Side-chain swaps in a nanobody against a bacterial PEP-CTERM protein

The target, a PEP-CTERM protein-sorting domain-containing protein from Betaproteobacteria (possibly one domain of it): MELTEINQTHTLQQFDASLGTLNSVTITLDGRVLSSASLLNEAAQTQIFGFVSTENFFLTGPGSIFQTFDAPLFNYGPSPIAGGQRVDLGAQDISNTLTFTAADLGSFIGGGTVDFLCTTAISNTQTGGGGNILIEQSTTAGCGLNVVYDYTADTPVEVPEPGSLALLGVAALGLVAVRRRRS

The starting nanobody: QVQLQESGGGLVQAGGSLRLSCTVSGRTPSNFAMGWFRQAAGKGREFVAAMLWNSGITYHTDSVKGRFTISKDSAKNTMYLQMNSLKPEDTAVYYCAHQAVRTPNSKPENDVNWGQGTQVTVSS

Backbone model:
Amino acid sequence: MELTEINQTHTLQQFDASLGTLNSVTITLDGRVLSSASLLNEAAQTQIFGFVSTENFFLTGPGSIFQTFDAPLFNYGPSPIAGGQRVDLGAQDISNTLTFTAADLGSFIGGGTVDFLCTTAISNTQTGGGGNILIEQSTTAGCGLNVVYDYTADTPVEVPEPGSLALLGVAALGLVAVRRRRS
Amino acid sequence: QVQLQESGGGLVQAGGSLRLSCTVSGRTPSNFAMGWFRQAAGKGREFVAAMLWNSGITYHTDSVKGRFTISKDSAKNTMYLQMNSLKPEDTAVYYCAHQAVRTPNSKPENDVNWGQGTQVTVSS
């Protein structure tokens, strides 16, 4: 049984209060998992076997951010597998997006940075098989993070081009965008 | 509606131990996570540890690995945080948190449920 656990830190710039009043912080977590599996009955007789595999994504961040979701990978049986039979469960390439807003805006305001931590883990359960089923599974997973600051300028000012205010996450999939709104 | 009650906080000398408890009551989804957060005076609330209730998978922030252990008693609907080798920087209000584990088609507005917190003070 292969356990996938990743631990990815995303470091993002805080919102600069000199730009105006922060109205909301929207966070988008993109989870991706690639997994392939097969089941081999190594016994001579038929075995009834069930196999459920799920990847969990777990995100924490500033302002009490606590989000988790599952990506189902495989849900086999319970079904008979003949002696010597290999069942190829194939490959799963699952992308899942979770979007939410921060409850504590103050944690995002300042001249420094904040960190998000994305951690993944696989959960496999099985039934039956009598100890005779070889599970072969290869799994990789990763997290992407996009953060959008929505703010109101306190006075009319020239706004730098979005690329000048963009923040990039440290992880392979992290992005930060600044979205100006006038009220 | 989920309700959370923390207990077990107090004053302890550096190097000492405390065990926090969080009892879950009310209507909960079948697949959920629980966690501990802490907030020191003048600071934001920060993650300490969490567990997936059904699978038992746990997560810990780096600063507490090896010192803090999260666990549960399913019969009592209670999560625990065993805190060992306590340091003055562990001084904070500790909050229990509860959240349903989302699926790909879940609504984006699933909220975290919080307890009222329990104070932990570690003297040097």

The site consists mostly of strands, including target residues Ser64 to Asp70, Ser95 to Thr101 and Thr119 to Ser123, along with Asn56 and Phe58. The nanobody meets it with its CDR loops and part of its framework. Numbering is sequential along each chain, with no antibody scheme. Every verdict on binding comes from a prediction of the interface, so structures and outcomes are computed, not measured.

1. The first candidate is P104G in CDR3, where the proline rests against target Pro72 and Asn96. It ranks level with the start, which remains the running best. Gly104 gains a backbone hydrogen bond to target Asp70 and binder Thr103 reaches target Pro72, but binder Arg102 loses its backbone bond to target Thr68. These shifts may cancel.

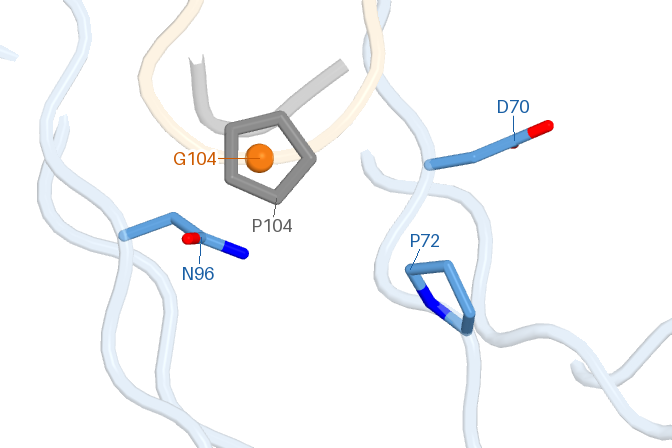
P104G near target Asp70, Pro72 and Asn96, with the old side chain gray, the new one orange and target residues blue. Dashes in these pictures mark polar contacts in a single prediction; the discussion ignores those that don't recur across predictions.

2. N31S changes a CDR1 residue hydrogen-bonded to target Asp70, and S55L changes a CDR2 residue that grazes target Ser123. The pair scores below the start. Leu55 settles against that serine, but Ser31 has no steady contact. The missing hydrogen bond is a plausible cause, though neither swap is tested alone.

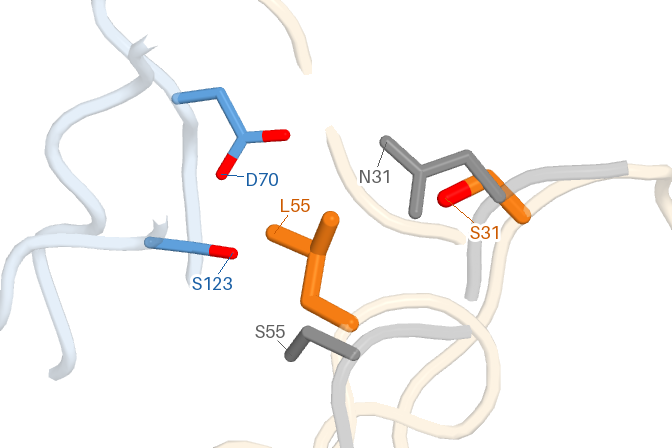
S55L and N31S with target Asp70 and Ser123.

3. L52F enlarges a CDR2 side chain lying against target Asn56. This is expected to hurt. The ring adds contacts with target Phe58 and Thr68, yet binder Tyr59 loses its hydrogen bond to target Asn56. The extra bulk probably disturbs a polar contact worth more than the added packing.

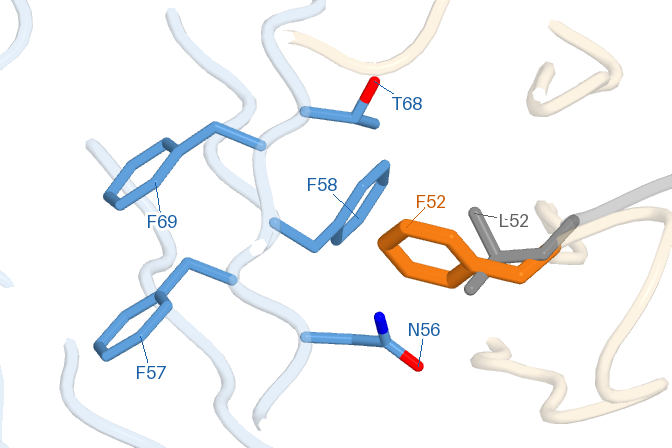
L52F with target Asn56, Phe57, Phe58, Thr68 and Phe69.

4. K107I and N110D come together in CDR3, where Lys107 has no steady contact and Asn110 only brushes target Gln67. The candidate ranks better and becomes the running best. Neither new residue holds a steady contact, although binder Arg102 now leans on target Thr68. Lowering the loop's charge might change how it sits, but the contacts explain little and neither swap can take sole credit.

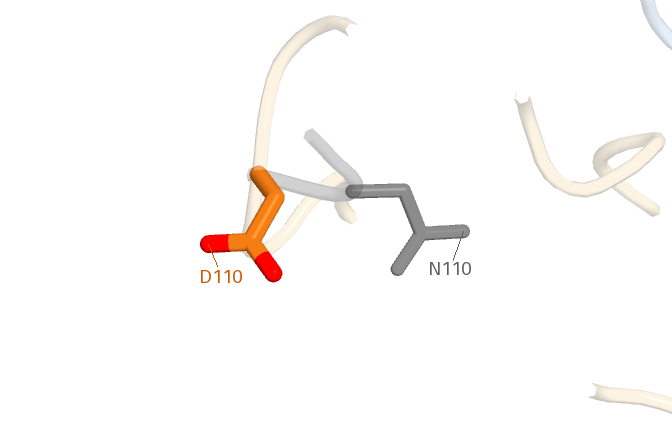
N110D, with no target residue close enough to draw.

5. P104G returns on this new background, again removing the proline beside target Pro72 and Asn96. Now it scores below the running best. Gly104 merely skims target Thr97 and Leu98. Binder Gln99 gains a hydrogen bond to target Gln67, while binder Arg102 comes away from target Thr68 and Phe69. Glycine likely loosens the loop, at a cost that depends on the surrounding sequence.

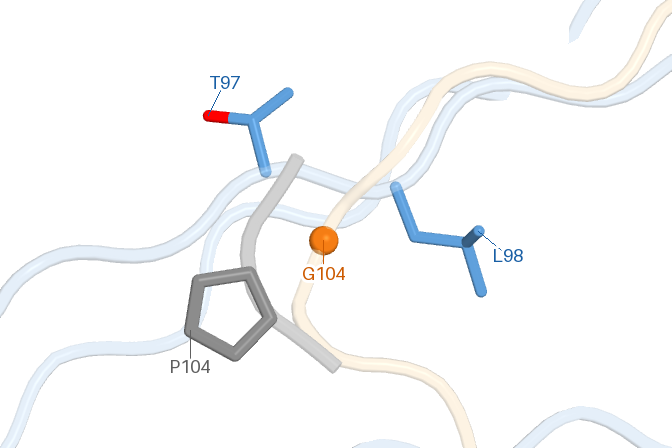
P104G with target Thr97 and Leu98, the old binder overlaid on the new pose.

6. G35D adds a charge in CDR1, where glycine barely reaches target Phe66. With it, Y59N replaces the CDR2 tyrosine that hydrogen-bonds to target Asn56 and lies on target Phe58 and Thr119. This candidate is far less likely to bind, by the model, and cannot be placed reliably. A carboxylate beside a hydrophobic ring could be responsible, as could the loss of the tyrosine.

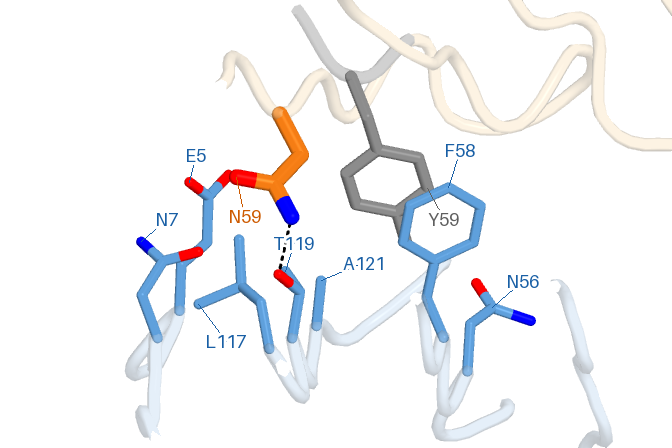
Y59N with target Asn56, Phe58, Thr119 and their neighbors.

7. Q99K alters a CDR3 glutamine that sits against target Phe66 and hydrogen-bonds to its backbone. The ranking hardly moves, so the running best stays. Lys99 contacts target Phe66 and Gln67 without that bond, and binder Arg102 loses its packing on target Thr68, Phe69 and Leu98. The glutamine's bond appears dispensable.

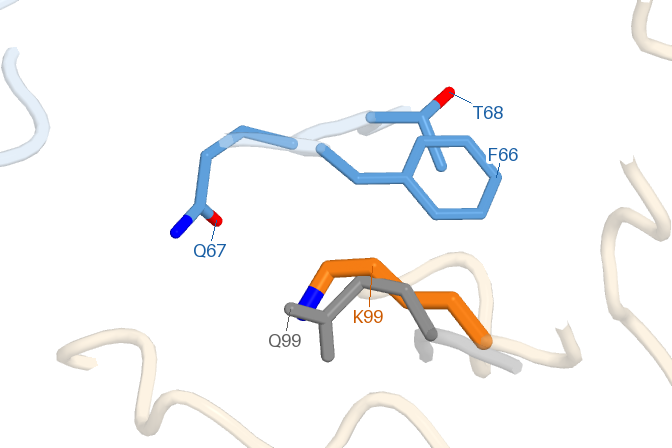
Q99K with target Phe66, Gln67 and Thr68.

8. T103H puts a ring in CDR3 where threonine just grazes target Asp70. It scores far below the running best. His103 does hydrogen-bond to that aspartate, and the contacts do not explain the drop. An extra bond is no guarantee of a better prediction.

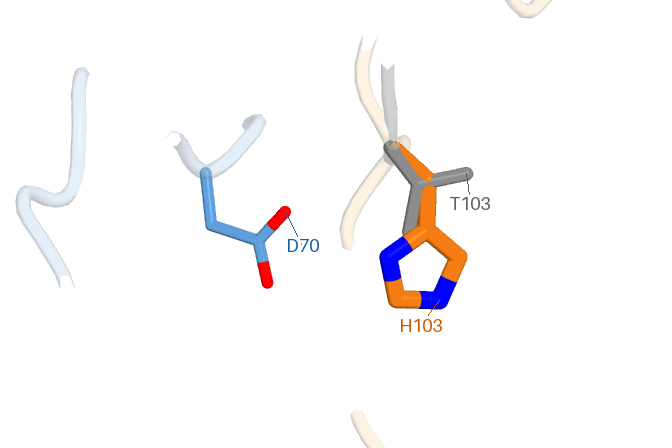
T103H beside target Asp70.

9. Q99T shortens the glutamine that touches target Phe66 and bonds to its backbone. The swap is expected to help and is carried forward. Thr99 keeps the packing and gives up the bond. Since lysine is neutral here, the gain may come from a compact, beta-branched side chain fitting beside the ring with less flexibility to lose.

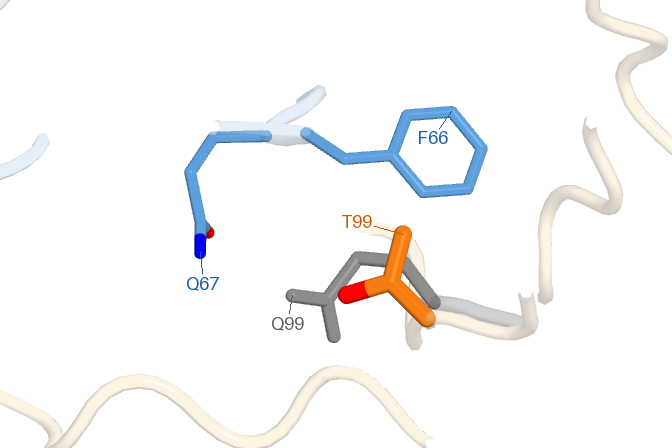
Q99T with target Phe66 and Gln67.

10. Y59F removes only the hydroxyl from the tyrosine, which bonds to target Asn56 and now covers target Phe58, Thr119 and Ala121. The candidate ranks far worse. Phe59 keeps all that packing but cannot make the hydrogen bond, and binder Asn31 also loses its bond to target Asp70. The hydroxyl looks like an important anchor.

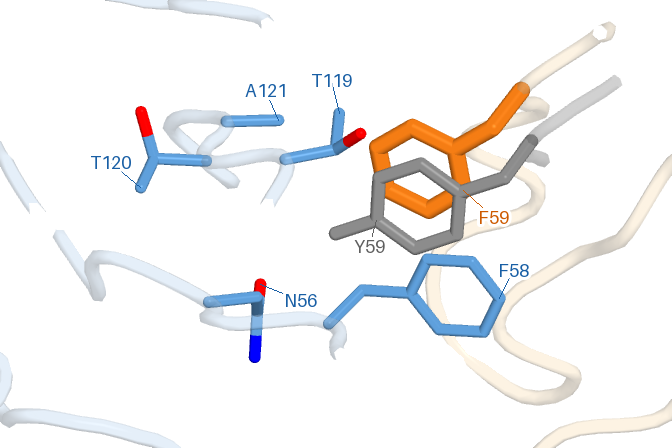
Y59F with target Asn56, Phe58, Thr119, Thr120 and Ala121.

11. S55T adds a methyl group to the serine at the edge of target Ser123. It scores about even with the running best and is not kept. Thr55 makes fuller contact with that serine, which suggests that packing here is worth little.

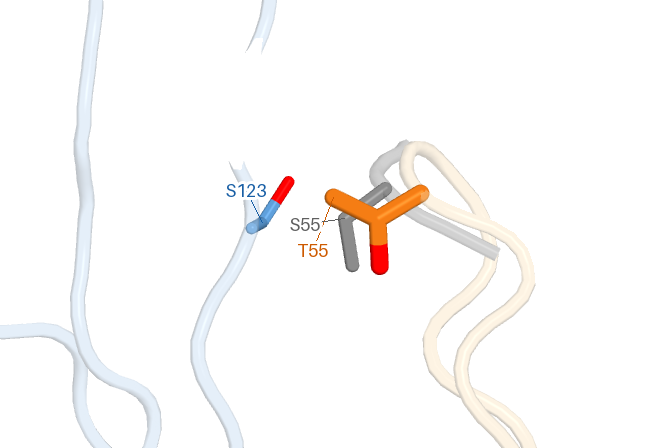
S55T beside target Ser123.

12. D110G removes the CDR3 aspartate, which by now rests on target Ala103. By the model, binding is about as likely as before, and Asp110 stays. The glycine has no steady contact, and binder Arg102 loses a hydrogen bond to target Gln67. Neither interaction seems essential.

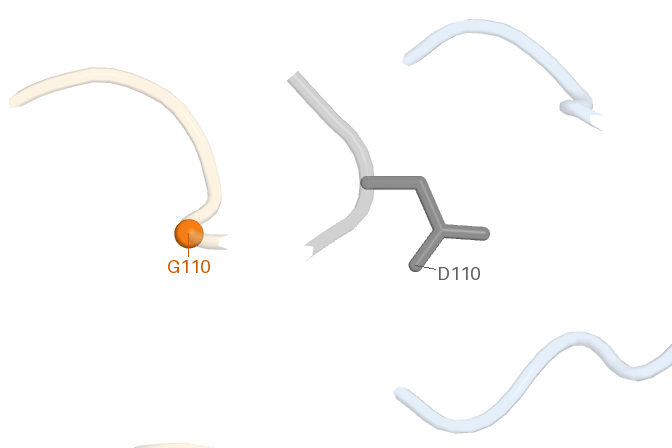
D110G with the old binder overlaid on the new pose and no target residue close enough to draw.

13. P108V replaces a CDR3 proline currently lying against target Phe100. It scores above the running best and takes its place. Val108 meets target Leu98 and forms a backbone hydrogen bond with target Thr99, while binder Asn105 gains contact with target Asn96. Valine has the backbone NH that proline lacks and favors an extended shape, which probably helps the loop pair with this strand.

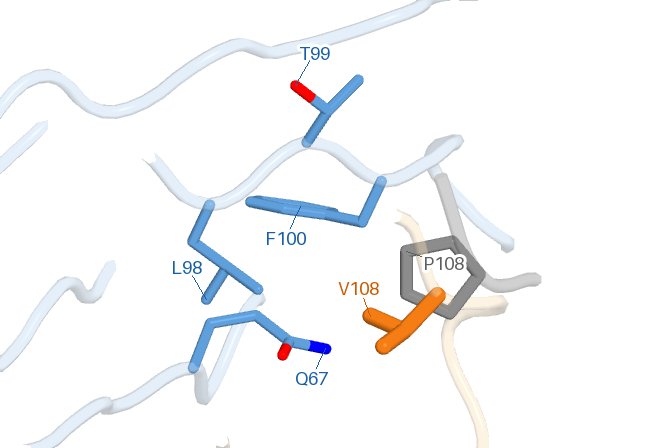
P108V with target Gln67, Leu98, Thr99 and Phe100.

14. Y59M puts a flexible, nonpolar chain in place of the tyrosine that bonds to target Asn56 and covers target Phe58, Thr119 and Ala121. It is expected to hurt. Met59 loses the bond and the alanine contact, and binder Arg102 loses target Phe69 and its backbone bond to target Asp70. As with phenylalanine, hydrophobic contact alone seems insufficient.

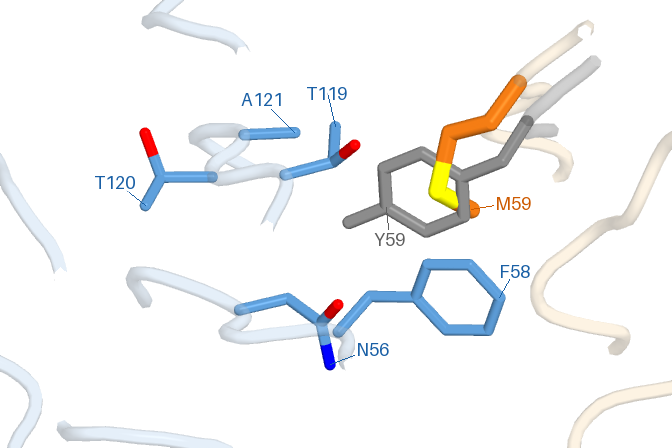
Y59M with target Asn56, Phe58, Thr119, Thr120 and Ala121.

15. Y59T offers a hydroxyl on a much shorter side chain than that same tyrosine. The candidate ranks worse. Thr59 still touches target Phe58 and Thr119, but bonds to target Glu5 instead of Asn56, and binder Val101 and Arg102 both lose their hold on target Asp70. Apparently the hydroxyl needs the ring to position it.

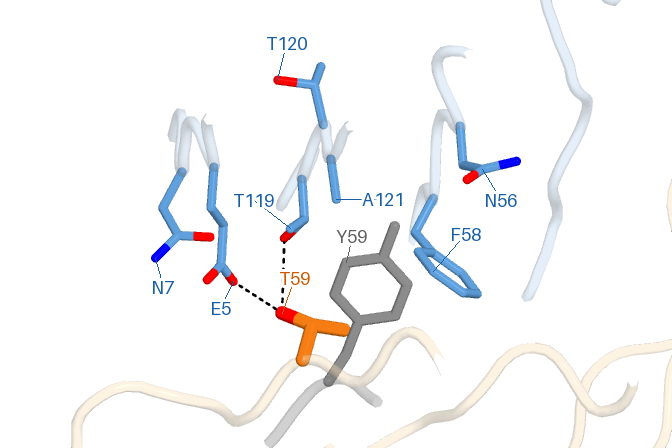
Y59T with target Glu5, Asn56, Phe58, Thr119 and their neighbors.

16. S55A trims the serine near target Ser123. It comes with R102T, at the CDR3 arginine that pairs its backbone with target Thr68 and Asp70 and lies across target Thr68, Phe69 and Leu98. The result is less likely to bind, by the model. Ala55 remains marginal, while Thr102 bonds only to target Thr68 and loses the packing. Losing the arginine is the likelier cause, though the swaps are not separated.

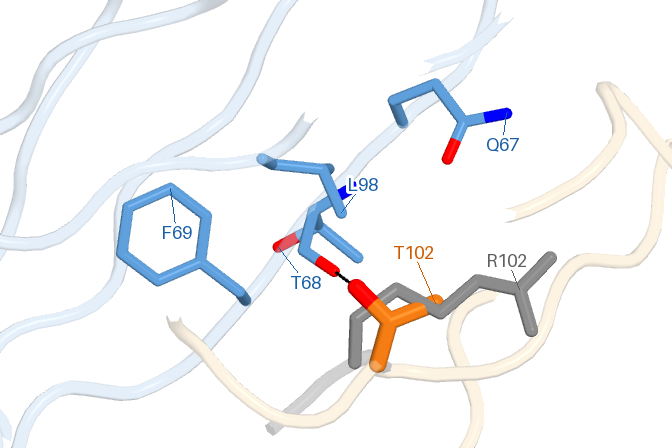
R102T with target Gln67, Thr68, Phe69 and Leu98.

17. A33K lengthens a CDR1 residue that just reaches target Phe66 and Thr68, while I57M changes a CDR2 residue resting on target Ala121 and Ser123. Together they score far below the running best, with no trustworthy placement on the target. A long, charged lysine may not fit there, but the methionine could also contribute.

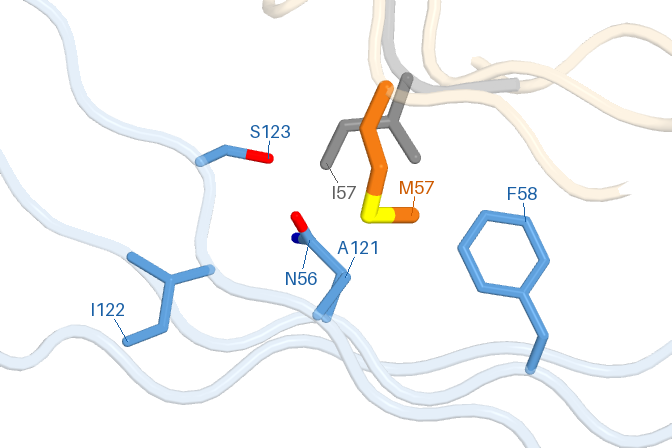
I57M with target Asn56, Phe58, Ala121, Ile122 and Ser123.

The best design overall is candidate 13, carrying Q99T, K107I, P108V and N110D. It ranks far better than the start, with a confidently predicted interface: QVQLQESGGGLVQAGGSLRLSCTVSGRTPSNFAMGWFRQAAGKGREFVAAMLWNSGITYHTDSVKGRFTISKDSAKNTMYLQMNSLKPEDTAVYYCAHTAVRTPNSIVEDDVNWGQGTQVTVSS

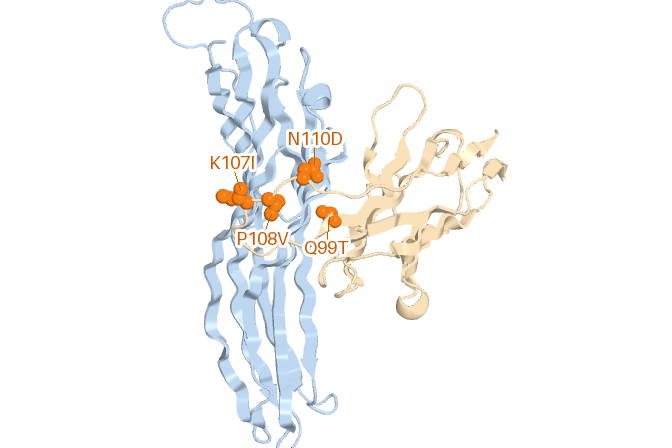
The final complex, target pale blue and binder pale orange, with side chains changed from the start as orange spheres.

So what does this target want? The predictions favor a hydrophobic surface around its Phe58 and Phe66, supplied by binder Phe37, Phe47, Ala50, Ala97 and Val112, although none of these is varied. Beside them, they favor binder Tyr59, with its ring on target Phe58 and its hydroxyl on target Asn56, a modestly sized Leu52, and a compact threonine at binder position 99.

They also favor a CDR3 that pairs with the target's strands. Binder Arg102 makes backbone bonds to target Thr68 and Asp70, and binder Asn105, Ser106 and Val108 do so with target Thr97 and Thr99. Position 108 seems to need a free backbone NH and a small hydrophobic side chain, whereas position 104 is safer as proline. Binder positions 55 and 110 look tolerant.

The models argue against replacing Tyr59, putting phenylalanine at binder position 52, or putting histidine at 103. With less certainty, because those swaps come in pairs, they also discourage charges at binder positions 33 and 35 and shortening Asn31 or Arg102.